The target was a cupin type-2 domain-containing protein from Bacteroidota, possibly a single domain of it.

Target sequence: MEQNFWLFGTELKILADEQDTEGRYDLIEGTLASRVETPVHLHSKYSEKIYVLEGEFTVFTPNSAVKASMGMSVFIPANTPHVVSAGENEINRALTIASPSGFAKLIREVGTPSMSGNRPVESIDTMDRFLKLSETIGDILLSPPGGRP

Starting nanobody, numbered sequentially along the chain: QVQLVESGGGLVQPGGSLRLSCAASGSNFSENIMGWYRQAPGKQRELVAHISGRDTKIYADSVKGRFTISRDNAKNTVYLQMNSLKPEDTAVYYCNELKPSSWFPRRIGDDEYDSWGQGTQVTVSS

Computed backbone of the complex, before any changes:
């Protein structure tokens, strides 16, 4: 059972998924390089708790910006537009608890299984697979990176 | 250099219809994700619809069932058919074109492809 994936240039590790938790949550470890940030997006069907393992992240939501470093956490309710922006460190790493389960399914269906250090070239097909799943998973892109909720 | 030109806006009664067009030039249009966004005065710009190069379509909940996005790759044009218009749809509508990779998490300031049109006004009379 593959645990490590590349999704949209991001390295993600599935530590627990629907099978482990009976659908209650997914536990995902994610890594972002210096100053990488996500598009503005939301999750209509699950909340996120982000717990920082290394480096720093800033989570932007409407009318809020919360900076979190190692040992700190940020909660993002379902249906909340947000951006996760990595700080200046070369490696920024966090655990994400997605509750209920759904995020791990997206990673498995859209992501590319990885050997350590292999980063695939992202394609239109990767984005197209994501968009086809987004209605079911409830993950919606609202604007490209550089935007704010 | 990509240039986007929106057209088709105007004044319409509630329940009416409009069709917006956005012509793109100087781009790899057939591979790119085309989107429509809107912004009412004093409000944030919000997504209306996307369409991928593979014709996969995503709509904001507020417009599902009423709006249809489509594309014509031979004419490098994206369309938004807006039916059953409501006063809440009043906004400036913007077209956007981005490579699929520009939607992925990325370092800000690297390879920026933020191409927007000038917008077209849609007003639904009360």

All structures and binding effects described here were computed, and none was measured.

The first mutant, R54H+W103M, was predicted to diminish binding. In the starting design, R54 in CDR2 lay against the target's I124 and D128 and formed a salt bridge with D125, while W103 in CDR3 covered target residues M127 and L141 through P144. The mutant could not be placed reliably. Losing either the charge or the broad aromatic ring might have been responsible, and the starting sequence remained the working design.

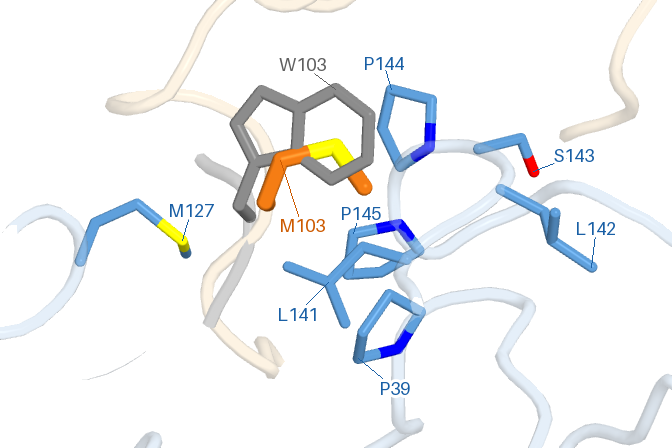
W103M, with the old side chain in gray, the new one in orange, and target residues including M127, L141 and P144 in blue. The close-ups each come from a single predicted structure, whose polar contacts are dashed; the text goes by what most predictions agree on, which may be fewer bonds.

I58L in CDR2 was predicted to be harmful. I58 had rested on the target's helical L131, and with leucine the binding arrangement became uncertain. Both side chains are hydrophobic and equal in size, so the position of the branch may have mattered.

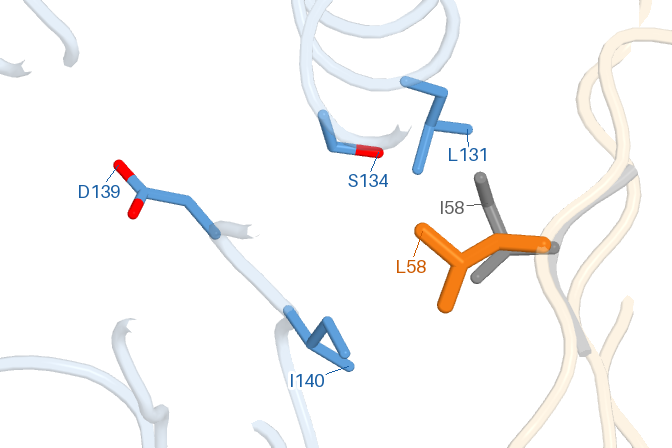
I58L with target residues L131, S134, D139 and I140.

For S102A+I108D, both in CDR3, predicted affinity was lower. The binder's S102 had only grazed target P144 and P145, whereas I108 had packed against E37, P145 and G146. No dependable model of the complex emerged. An aspartate near the target's acidic E37 was a plausible liability, though the alanine could also have contributed.

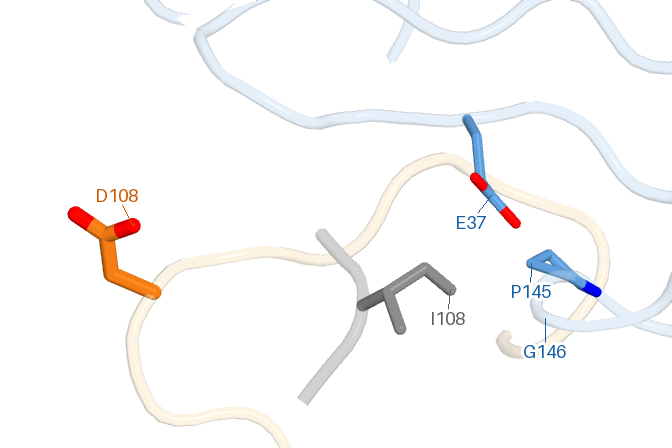
I108D, overlaid on the earlier pose, with target E37, P145 and G146.

I108E alone was expected to reduce affinity. It too left the pose unresolved. As with aspartate, a nonpolar contact had been exchanged for a negative charge near the target's E37, which suggested that this site was poorly suited to acids.

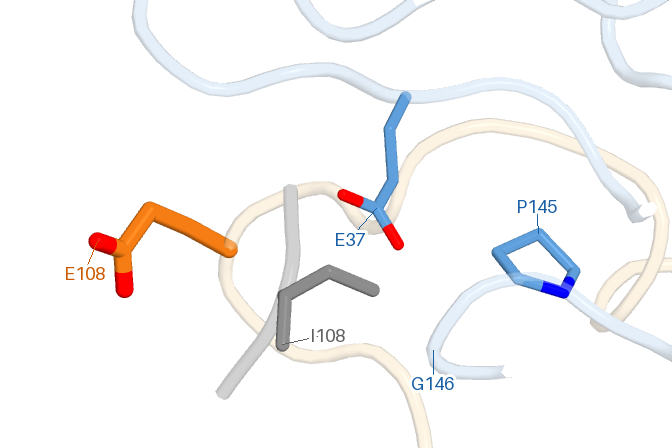
I108E, overlaid on the earlier pose, with target E37, P145 and G146.

S102T was predicted to diminish binding sharply. The serine's faint contact with target P144 and P145 did not explain why an added methyl group left no reliable pose. Threonine branches next to the backbone and may have disturbed the shape of CDR3.

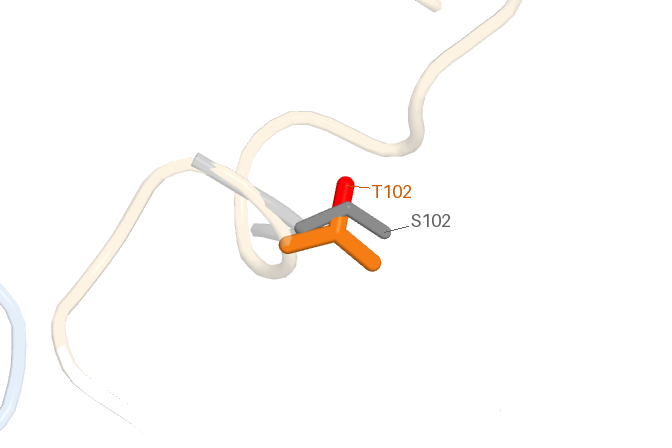
S102T, with no target residue near enough to be drawn.

R54A was predicted to be harmless, with no clear gain. Alanine kept contact with target D128 but gave up the D125 salt bridge and the packing on I124. The binder's T56 also lost its hydrogen bond to D128. Meanwhile, binder E31 reached I124, and H50 and I108 formed hydrogen bonds to the target backbone at L141 and R35, respectively. These may have offset the losses, but the working design kept R54.

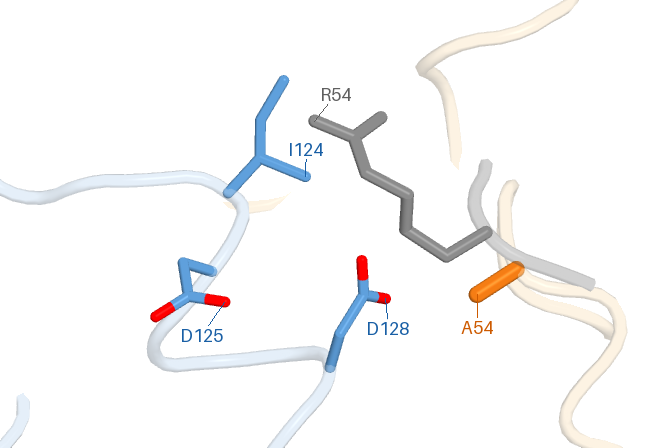
R54A with target I124, D125 and D128.

With S102N, predicted affinity was essentially unchanged. Asparagine brushed target P144 and P145 just as serine had. Its tolerance suggested that threonine's problem had been shape more than size. The mutation was not retained.

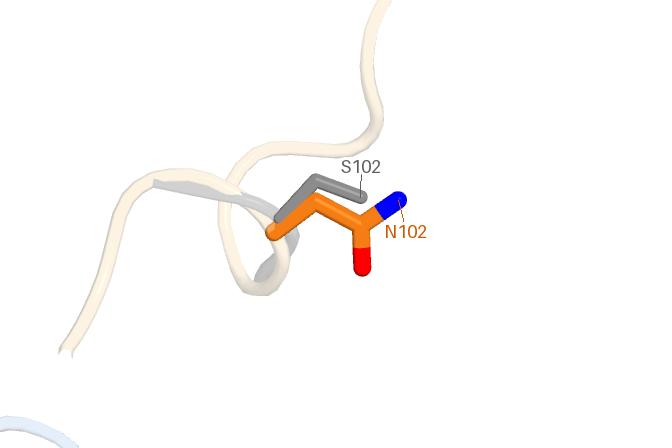
S102N, with no target residue within drawing range.

K99G+W103F in CDR3 was predicted to boost binding. K99 had made no lasting target contact, and glycine only skimmed M127. F103 kept the tryptophan's contacts with target M127 and L141, and exchanged L142 through P144 for F8, P39 and P145. In the binder framework, Y37 took over from L47 on target L142 and hydrogen-bonded to the L141 backbone. The smaller ring may have fitted this nonpolar surface better, or glycine may have let the loop settle, but their effects could not be separated. This mutant became the working design.

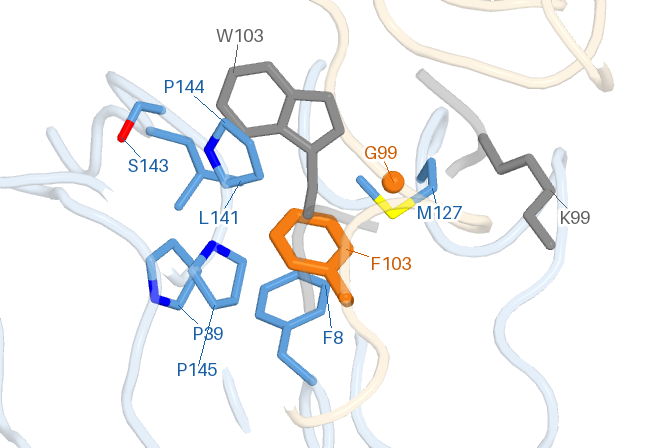
K99G+W103F with target residues including F8, P39, M127, L141 and P145.

S52L in CDR2 was expected to enhance affinity. Serine had hydrogen-bonded to target D128, whereas leucine packed against M127 and L131 on the same helix. The pose shifted: binder E31 gained packing and a hydrogen bond to the backbone at target I124, and L47 met S143, while I33 left M127 and L131 and Y37 lost its hydrogen bond. Covering the helix's hydrophobic face with leucine appeared to be worth more than the polar contacts surrendered. S52L joined K99G+W103F in the working design.

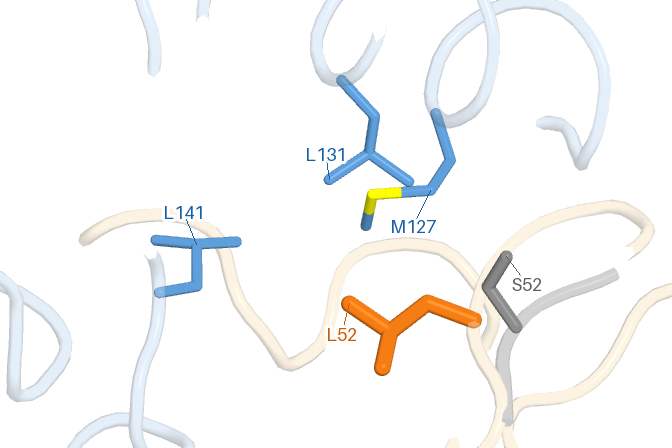
S52L, with the old binder overlaid on the new pose, beside target M127, L131 and L141.

G53D+I58P in CDR2 was predicted to be very harmful. G53 had sat close to target I124, M127, D128 and L131, and I58 had by then moved onto L141 and L142. The mutant had no trustworthy pose. Aspartate might have been crowded or repelled by target D128, and proline might have distorted the binder's backbone while removing the isoleucine's packing.

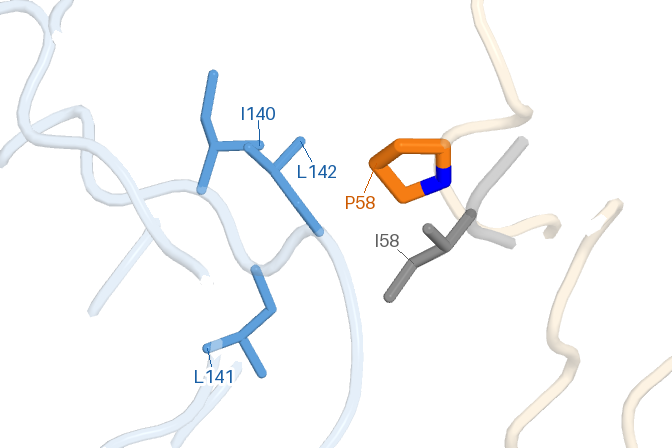
I58P, overlaid on the earlier pose, with target I140, L141 and L142.

Predicted affinity fell with P105R in CDR3. Proline had packed on target T38 and P39, but arginine lost those contacts and came near the target's positively charged R119. Binder E31 and L98 also let go of target I124 and P144, respectively, although L47 and H50 picked up P144. Charge repulsion and the loss of proline's rigidity were both possible causes.

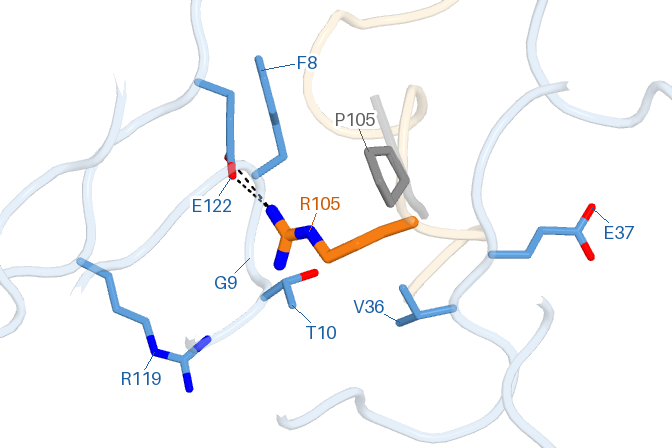
P105R with target residues including V36, E37, R119 and E122.

G53V was predicted to diminish binding. Valine turned the glycine's glancing contacts into packing on target I124, M127 and D128. However, binder R54 lost its hold on I124 and its salt bridge to D125, and E31 lost its hydrogen bond to the I124 backbone. Together with the aspartate mutant, this suggested that a side chain at position 53 was hard to accommodate without displacing neighbors.

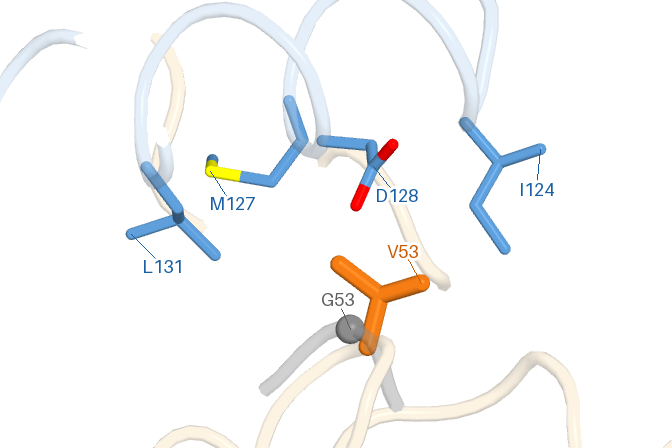
G53V with target I124, M127, D128 and L131.

F103N was expected to reduce affinity substantially. In the working design, the phenylalanine lay on target L141, S143 and P144, while asparagine made no stable contact at all. The binder's L52 also lost target L131, and F104 lost F130. A small polar side chain apparently could not replace the ring on this largely nonpolar patch.

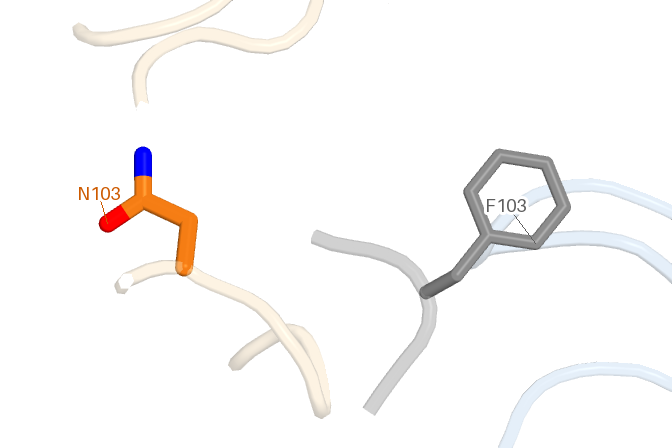
F103N, with the old binder overlaid on the new pose and no target residue close enough to show.

F104W in CDR3 was predicted to be neutral. Tryptophan preserved the phenylalanine's packing on target F8, M127 and F130, and added packing and a hydrogen bond with E122. The site seemed to have room for a larger ring, but the extra contacts brought no evident benefit, so F104 stayed.

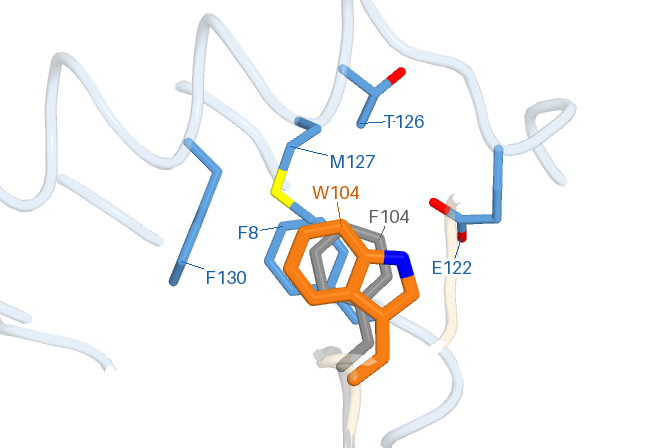
F104W with target F8, E122, T126, M127 and F130.

For S102I+P105M, predicted affinity was much lower. I102 hardly reached target P145, and M105 exchanged the proline's contact with P39 for L32 and V36 while keeping T38. Binder D110 gained a salt bridge to target R35, but L98 and I108 lost their packing on P144 and P145, respectively. Another side chain branched near the backbone at 102 and another replacement of P105 both echoed earlier setbacks, and either could have reshaped CDR3.

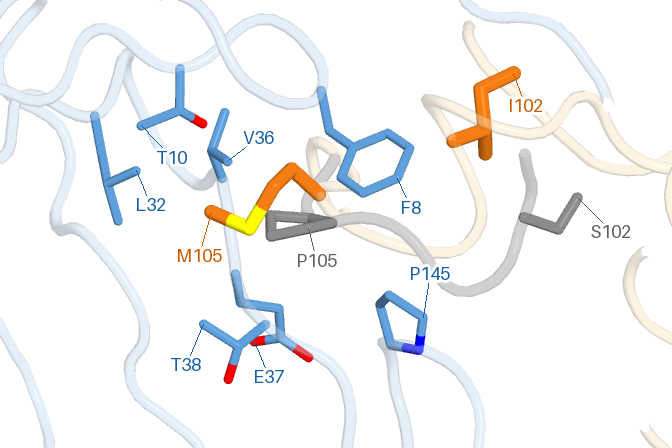
S102I+P105M with target residues including L32, V36, T38 and P145.

L52F+F104I was predicted to diminish binding severely. L52 had covered target M127 and L131, and F104 had met F8, M127 and F130. With both changed, the complex could not be modelled with confidence. Phenylalanine may have been too bulky at 52, or isoleucine a poor substitute for the ring at 104.

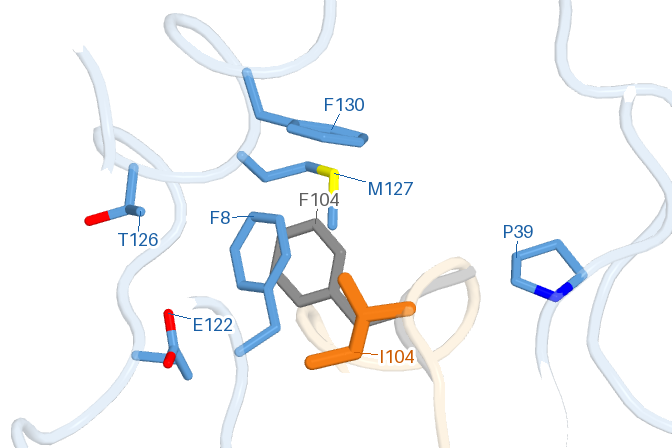
F104I with target residues including F8, P39, M127 and F130.

The best design overall carried S52L+K99G+W103F. Its predicted binding was far better than that of the starting nanobody, and its interface was modelled with confidence.

Final sequence: QVQLVESGGGLVQPGGSLRLSCAASGSNFSENIMGWYRQAPGKQRELVAHILGRDTKIYADSVKGRFTISRDNAKNTVYLQMNSLKPEDTAVYYCNELGPSSFFPRRIGDDEYDSWGQGTQVTVSS

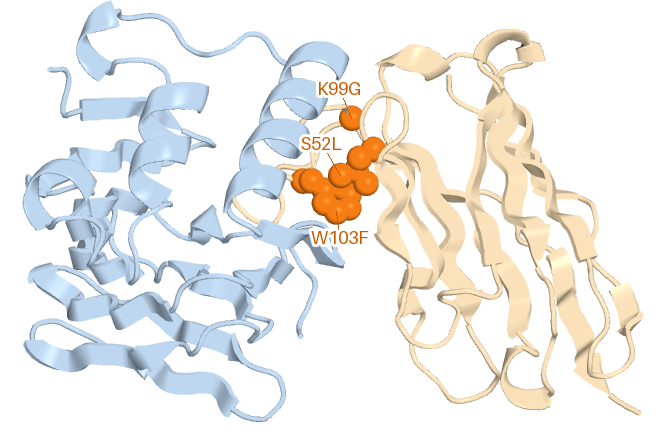
The final complex, with the target in pale blue, the binder in pale orange and the side chains that differ from the start as orange spheres.

Taken together, the predictions favored hydrophobic coverage of the target's helix and the nonpolar surfaces beside it. Binder position 52 suited leucine against target M127 and L131. Position 103 suited an aromatic ring on L141, S143 and P144, with phenylalanine favored in combination with G99. Position 104 accepted phenylalanine or tryptophan against F8, M127 and F130. Around these, the models favored keeping the binder's I58 on target L141 and L142, P105 on T38 and P39, and I108 on E37 and P145. The backbones of binder R106 and I108 also paired with the target strand at E37 and R35.

The predictions argued against an acid at binder position 108, arginine at 105, a small polar residue at 103, and even the modest change to leucine at 58. They favored leaving glycine at 53 and keeping serine or asparagine at 102 in preference to a branched residue such as threonine. Extra polar contacts were no guarantee of better predicted binding: the R54 salt bridge was dispensable in the starting design, and the hydrogen bond from W104 brought no clear advantage.